# A minibinder for a Paraburkholderia DUF1488 domain-containing protein

Target sequence: MEKPEFEPQILASRQGVSFRLVRGQTLVECVITTAALEAHFWLEDRADDLRILRTFRDGYSRIRAIAERKLLAHLGARVELTPDDFGRH

Starting binder sequence: SVREEERYYRRIFKRHYRRLKRLYRRAKRLGASERLLRRIRKHLRRFRELDRYYKENGDDPDALEWLKDDVRGFEHTIEELEAIFERELRAMQ

In silico complex, binder last:
């Protein structure tokens, strides 16, 4: 099971979880929206902080994979993941 | 092999689905809130979509990794829904 290298944090707005990826020698700041966690990762609406973070950790392997793919496509220093980034199942 | 692991984790995933179906039937019988019943139905539908996807992608190692994540996430969500239901039952007393 893949785990985040750095502690994820819930945004003050509670509309996303911030996390970081390592790209060579550089840290990339990333966010996944709670809408994406609800649509694709089993998050209940009105979930408390512990449930949000558990959901993120449970899905980290896919979240990381999609974030890395998006980072390569944009060559930027920052990535935001929304429901559209995970496609339909 | 990837295909063998896929079948193994899909069996666990299906076991969780049966657990959630049992929760749904009990919650409906005992008068749980419509909000709880809607959330359970959403997750039952989500399972059916994912089970089809993982069956169709049974030899893909990326899909296998994602299946393992879904098995964990689904179980944790079922535990939360069970806890919500137990709180509703206590409030009915």
């Amino acid at each position: 099971m893949e785990k985040p290298e750095f502690e994820p944090q819930i945004l003050a707005s509670r509309q996303g979880v911030s996390f970081r990826l390592v790209r060579g020698q550089t840290l990339v700041e990333c966010v996944i929206t709670t809408a994406a966690l609800e649509a694709h990762f089993w998050l209940e609406d009105r979930a408390d902080d512990l449930r949000i973070l558990r959901t993120f950790r449970d899905g980290y392997s896919r979240i990381r994979a999609i974030a890395e793919r998006k980072l390569l496509a944009h060559l930027g220093a920052r990535v935001e993941l929304t429901p559209d980034d995970f496609g339909r199942h | 092999s990837v295909r063998e692991e896929e079948r193994y984790y899909r069996r666990i995933f299906k076991r969780h689905y049966r657990r959630l179906k049992r929760l749904y039937r009990r919650a409906k019988r005992l008068g749980a809130s419509e909000r709880l019943l809607r959330r359970i139905r959403k997750h039952l539908r989500r399972f059916r979509e994912l089970d089809r996807y993982y069956k169709e992608n049974g030899d893909d190692p990326d899909a296998l990794e994602w299946l393992k994540d879904d098995v964990r996430g689904f179980e944790h969500t079922i535990e939360e829904l069970e806890a919500i239901f137990e709180r509703e039952l206590r409030a009915m007393q």

All structures and binding outcomes described here are computed predictions, not measurements.

## Around the target's Trp42

Would His43→Ile, in the binder's second helix, tighten or loosen the predicted grip on the target? Loosen it. In the starting design, the histidine rests against the target's Trp42 and Glu44 and hydrogen-bonds to the glutamate. With isoleucine, the binder cannot be placed reliably. The missing polar group or the branched shape may be responsible, and His43 stays.

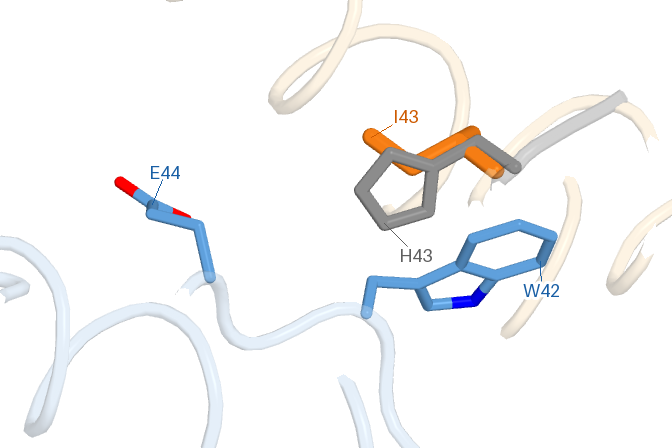
His43→Ile beside the target's Trp42 and Glu44, with the old side chain gray, the new one orange and target residues blue. Throughout, dashed lines are the polar contacts of just the one model drawn; the text counts only contacts that most of the models share.

Is Trp66→Glu with Asp70→Met, both in the binder's third helix, bad news for binding? Yes, predicted binding suffers relative to the start. Trp66 lies against the target's Arg62, and Asp70 hydrogen-bonds to the target's Trp42. The variant yields no dependable complex, so its contacts are unknown, and neither substitution can be blamed alone.

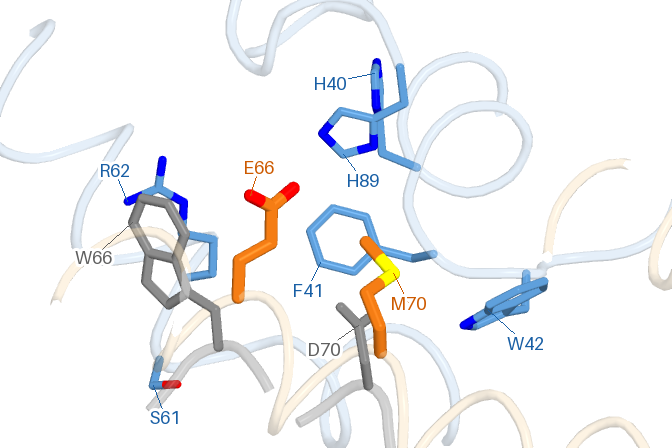
Trp66→Glu and Asp70→Met, with target residues including Trp42 and Arg62.

Does the Asp70→Tyr variant bind more tightly than the starting design? No, it is predicted to bind far less tightly, and its position on the target is uncertain. Aspartate's small carboxylate is well suited to accepting a hydrogen bond from a tryptophan ring. A bulky, uncharged tyrosine probably cannot reproduce that fit with the target's Trp42.

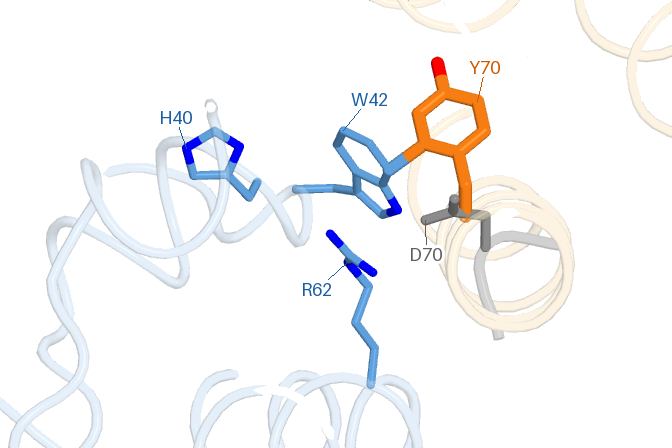
Asp70→Tyr near the target's His40, Trp42 and Arg62.

Would Asp70→Phe with Glu80→Asp tighten or loosen the binder's grip? Loosen it greatly, the prediction says, leaving no trustworthy arrangement of the chains. Phenylalanine cannot keep Asp70's hydrogen bond to the target's Trp42. Farther along the third helix, shortening Glu80 could strain its salt bridge with the target's Arg51, but this trial cannot separate the effects.

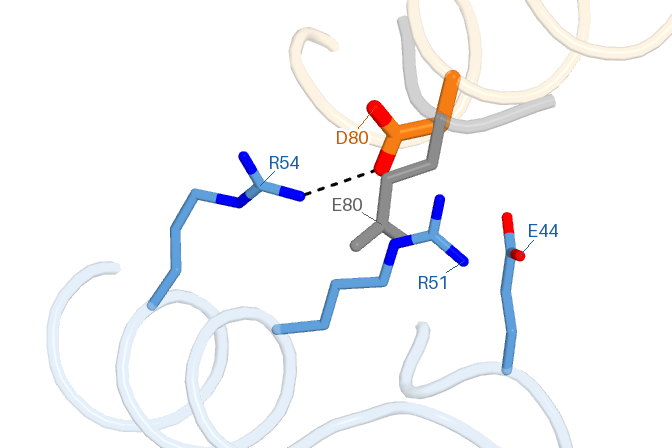
Glu80→Asp near the target's Glu44, Arg51 and Arg54.

## The charged rim of the interface

Is Arg35→Asn, in the binder's second helix, bad news for binding? No, it is neutral news in the prediction. Arginine forms a salt bridge with the target's Asp45 but also sits near the target's positive Arg46. Asparagine makes no lasting contact. Losing an attraction and a repulsion together may roughly cancel, and the start remains the best design so far.

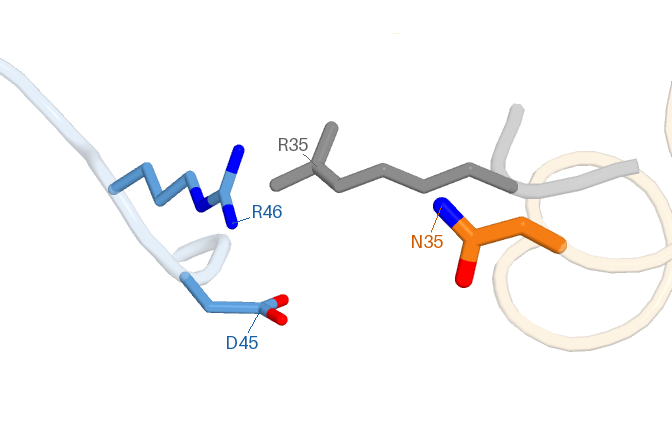
Arg35→Asn beside the target's Asp45 and Arg46.

Does the variant with Arg35→Lys and Asp69→Leu bind more tightly than the start? No, about as tightly, as modelled. Lys35 does not keep the salt bridge to the target's Asp45, and position 69, in the third helix, trades the target's Asp58 and Gly59 for its Phe41.

The binder also shifts. Its Phe13 leaves the target's Trp42, its Arg46 moves from the target's His40 to the backbone of Ala39, and its Leu50 and Tyr53 meet the target's Arg88. Gains and losses seem to balance, and neither substitution is kept.

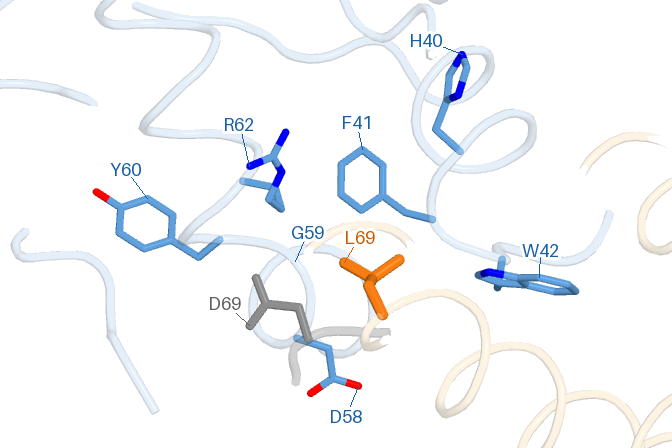
Asp69→Leu, with target residues including Phe41, Asp58 and Gly59.

Would Leu81→Arg, in the binder's third helix, tighten or loosen the grip? Likely neither, according to the prediction. Both side chains touch the target's Glu44, and arginine adds a salt bridge to it. The binder's Asp69 also gains a hydrogen bond to the target's Ser61. Competition from water may leave these polar contacts worth little, and Leu81 stays.

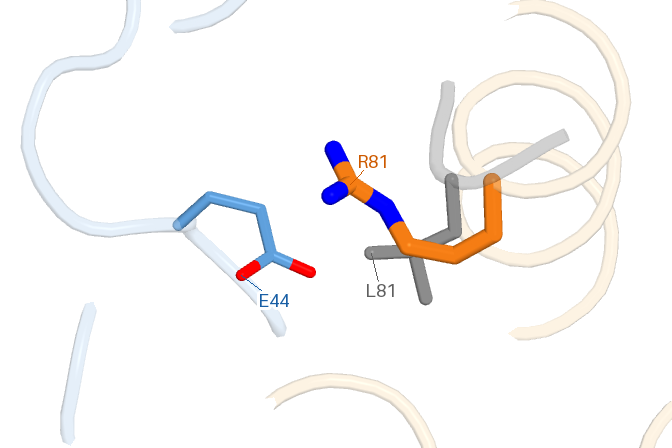
Leu81→Arg beside the target's Glu44.

## The target's Trp42 loop and Arg62 helix

Is His43→Leu with Trp66→Gln bad news for the binder? Yes, predicted binding suffers badly. The pair removes the histidine that meets the target's Trp42 and Glu44, along with the broad ring against the target's Arg62. No reliable complex emerges to show which loss matters more.

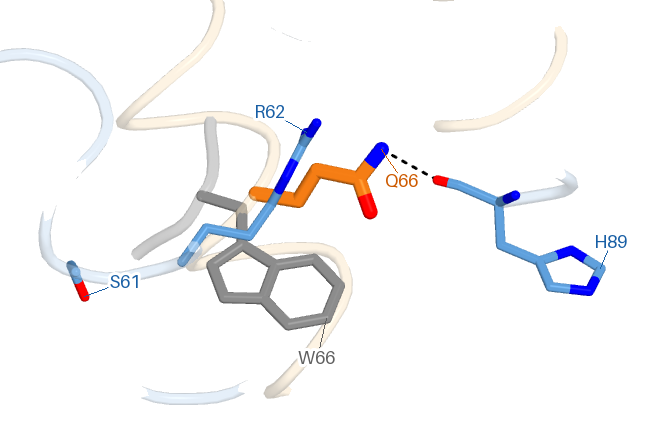
Trp66→Gln near the target's Ser61, Arg62 and His89.

Does the binder hold more tightly with Arg46→Asn in its second helix? No, it is expected to hold about as tightly as the start. Arginine touches the target's His40 and Trp42 and hydrogen-bonds to the His40 backbone, but lies near the target's positive Arg62. Asparagine keeps only the Trp42 contact. Relief from repulsion may offset what is lost, and the arginine is retained.

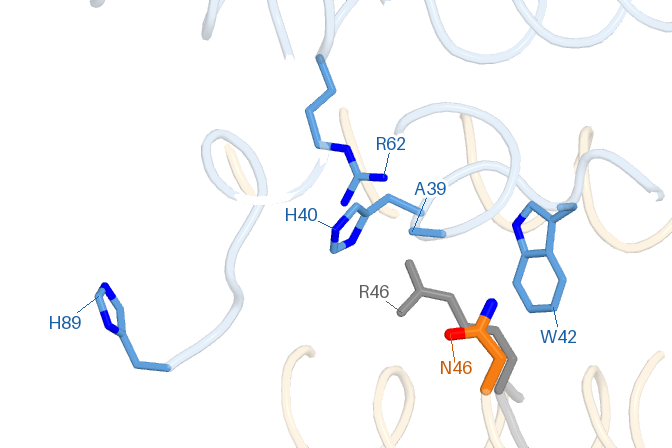
The binder's Arg46→Asn, with target residues including His40, Trp42 and Arg62.

Would Asp62→Glu, in the binder's third helix, tighten or loosen the predicted grip? Tighten it. Aspartate has no consistent partner on the target, whereas glutamate forms a salt bridge with the target's Arg69. Since the charge is unchanged, the extra methylene group probably supplies the necessary reach. This variant becomes the best design so far, and Glu62 is carried forward.

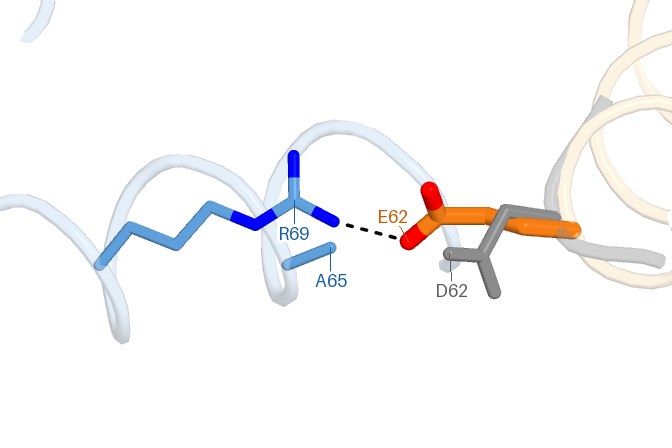
Asp62→Glu near the target's Ala65 and Arg69.

Is His43→Val with Phe74→Val bad news for binding? Yes, computed binding falls below that of the Glu62 design. The valines, on the binder's second and third helices, still touch the target's Trp42, but position 43 lets go of the target's Glu44. Among other rearrangements, the binder's Phe13 leaves Trp42 and its Arg39 loses a salt bridge to the target's Asp45. Smaller side chains may enclose the tryptophan less well, and neither is kept.

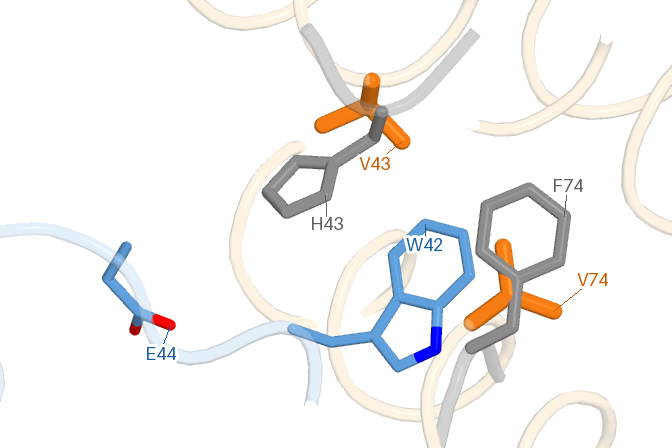
His43→Val and Phe74→Val beside the target's Trp42 and Glu44.

## Between the target's Trp42 and Arg88

Does the variant with Arg35→Val and Leu50→Tyr, both in the second helix, bind more tightly than the best design so far? Yes, more tightly, by prediction. Leu50 touches the target's Trp42 and His89. Tyrosine keeps the Trp42 contact, lies against the target's Arg88, and hydrogen-bonds to that arginine and to the target's His40 backbone. Nearby, the binder's Arg46 switches its backbone hydrogen bonding from the target's His40 to Glu38 and Ala39.

Val35 gives up both the salt bridge with the target's Asp45 and the close approach to the target's Arg46. Tyrosine's combination of ring and hydroxyl is a plausible source of the gain, but the trial does not isolate it. Both substitutions are carried forward.

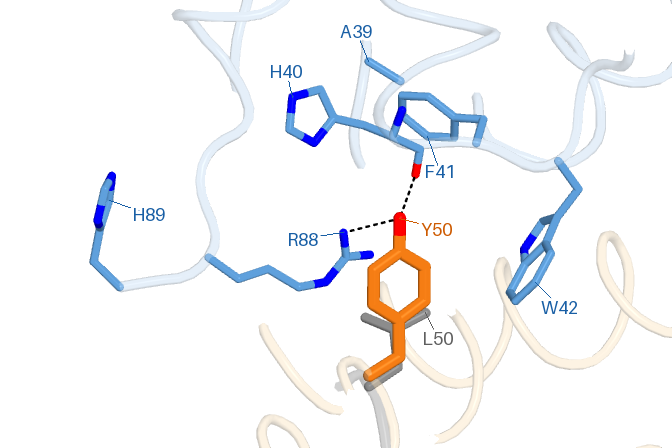
Leu50→Tyr, with target residues including His40, Trp42, Arg88 and His89.

Would Asp70→Leu tighten or loosen this binder's grip? Loosen it sharply, in the prediction. In the best design so far, Asp70 touches and hydrogen-bonds to the target's Trp42 and also forms a salt bridge with the target's Arg88. With leucine, no credible placement is found. Because leucine is broadly similar in shape, the result suggests that the carboxylate itself matters.

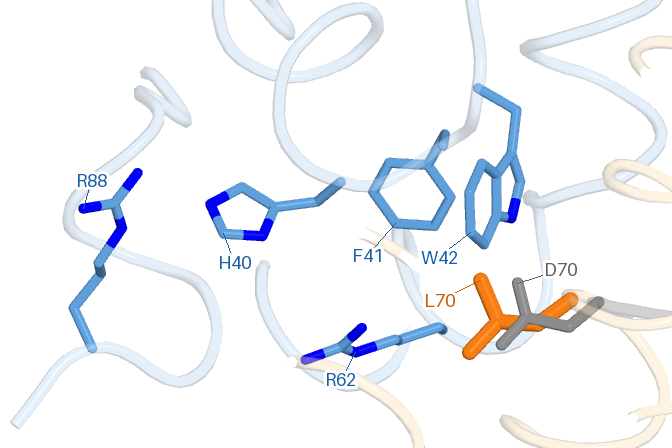
Asp70→Leu, with target residues including Trp42, Arg62 and Arg88.

Is the binder's Tyr50→Asn bad news for binding? Yes, predicted binding drops steeply. Asparagine only grazes the target's Trp42 and Arg88 and lacks tyrosine's hydrogen bonds. The binder's Tyr54 and Asp70 also lose their polar links to Arg88. A short polar side chain apparently cannot span this gap, and the tyrosine may help position the target's arginine for its other partners.

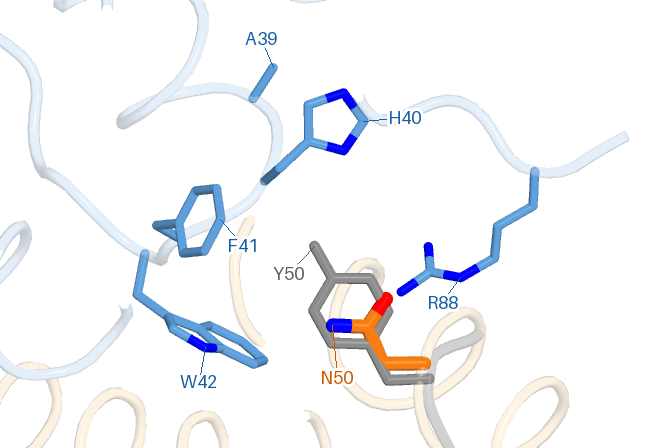
Tyr50→Asn, with target residues including His40, Trp42 and Arg88.

## Along the binder's third helix

Does the variant with Tyr54→Arg and Asp69→Pro bind more tightly than the best design so far? No, it is computed to bind far less tightly. The binder's Tyr54, in the second helix, hydrogen-bonds to the target's Arg88. Its Asp69 rests on the target's Asp58 and Gly59 and hydrogen-bonds to the Arg62 backbone. Arginine could repel Arg88 and proline could disrupt the third helix, but the modelled complex is too uncertain to confirm either idea.

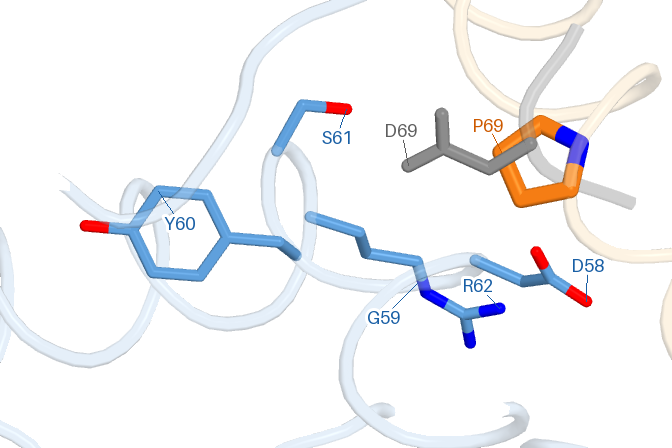
Asp69→Pro beside the target's stretch from Asp58 to Arg62.

Would Trp66→Glu with Phe74→Val tighten or loosen the binder's predicted grip? Loosen it by a wide margin. The pair removes the aromatic rings that lie against the target's Arg62 and Trp42, respectively, and leaves the binding arrangement unresolved. Glutamate might look like a natural partner for arginine, but any such attraction seems unable to repay the combined loss of packing.

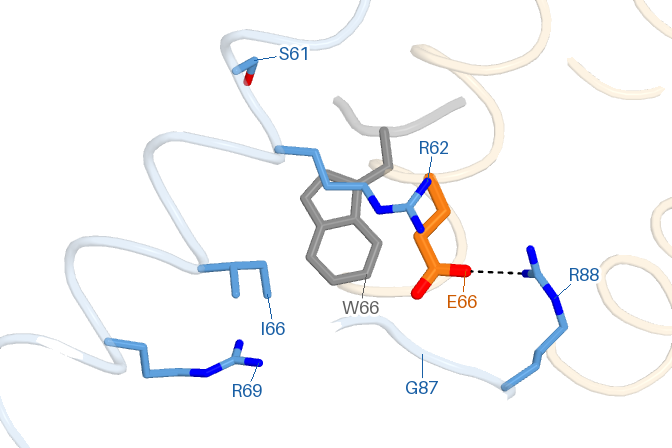
Trp66→Glu, with target residues including Ser61, Arg62 and Arg69.

Is the binder's Thr77→Gly bad news for binding? No, it is very good news: predicted binding rises greatly. Threonine touches the target's Trp42 and hydrogen-bonds to its backbone, while glycine only brushes the target's Trp42 and Arg51. The binder's Lys42 gains a hydrogen bond to the target's Glu38 backbone, and its Arg46 settles against the target's His40.

Yet the binder's Arg39 and His43 lose their polar links to the target's Glu44, its Glu80 comes near that same negative charge, and its Tyr50 loses the hydrogen bond to the target's Arg88. These contacts do not explain so large a gain, though removing the side chain may relieve crowding. Gly77 is carried forward.

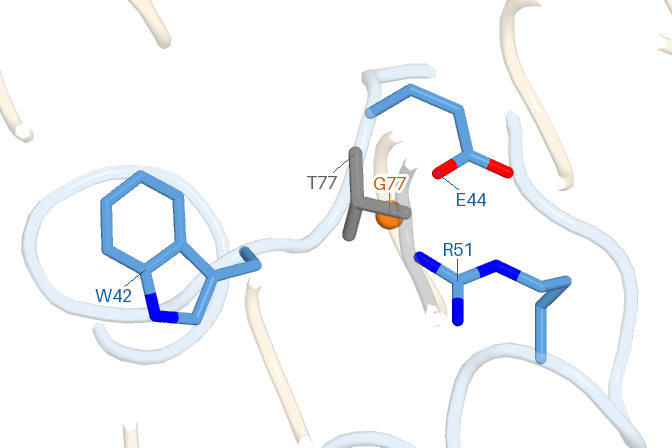
Thr77→Gly near the target's Trp42, Glu44 and Arg51.

Does the variant with His43→Met and Trp66→Phe bind more tightly than the Gly77 design? No, about as tightly, the prediction says. Methionine keeps the contact with the target's Trp42, and by now the histidine has no hydrogen bond to lose. Phenylalanine preserves the packing against the target's Arg62 and also meets its Ser61 and Ala65, while the binder's Arg72 loses a salt bridge to the target's Asp58. The pair appears tolerated but is not kept.

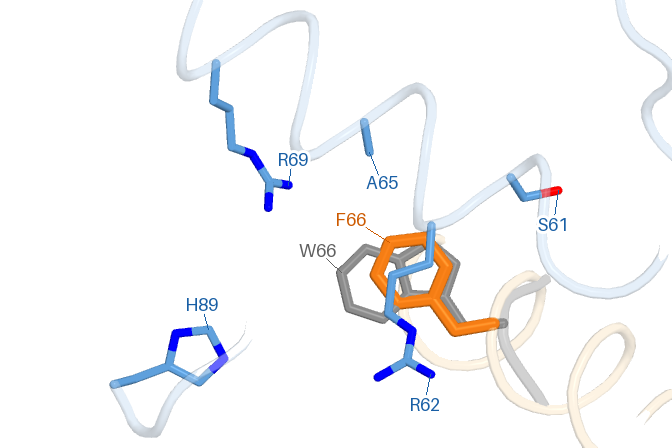
Trp66→Phe, with target residues including Ser61, Arg62 and Ala65.

## The whole interface

The best design overall carries Arg35→Val, Leu50→Tyr, Asp62→Glu and Thr77→Gly. It is predicted to bind far better than the start, and its interface is modelled with confidence.

Final binder sequence: SVREEERYYRRIFKRHYRRLKRLYRRAKRLGASEVLLRRIRKHLRRFREYDRYYKENGDDPEALEWLKDDVRGFEHGIEELEAIFERELRAMQ

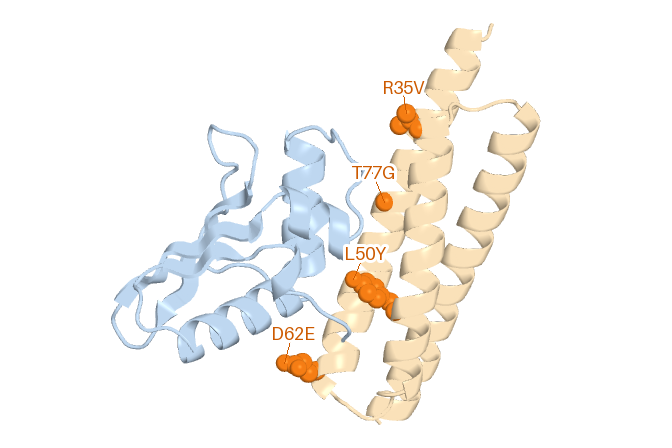
The final complex, with the target pale blue, the binder pale orange and the side chains that differ from the start shown as orange spheres.

The predictions favor a binder that surrounds the target's Trp42, here with Phe13, His43, Arg46, Tyr50, Asp70 and Phe74. Within that group, the clearest preferences are for a small carboxylate at position 70 and a large ring able to hydrogen-bond at position 50. Close by, glycine is strongly favored over threonine at binder position 77, perhaps because it leaves room.

Facing the target's Arg62 helix, the predictions favor glutamate at binder position 62, long enough to reach the target's Arg69. An aromatic ring at binder position 66 also seems preferred, although that evidence comes only from paired substitutions. Binder positions 35, 46 and 81 appear more forgiving of the replacements tried.

The predictions argue against hydrophobic or aromatic replacements for the binder's Asp70, a short side chain in place of Tyr50, and branched aliphatic residues in place of His43. Valine at 74, proline at 69 and arginine at 54 also deserve caution, though none is tested alone. Above all, they favor a good fit around the target's Trp42 over simply adding salt bridges and hydrogen bonds.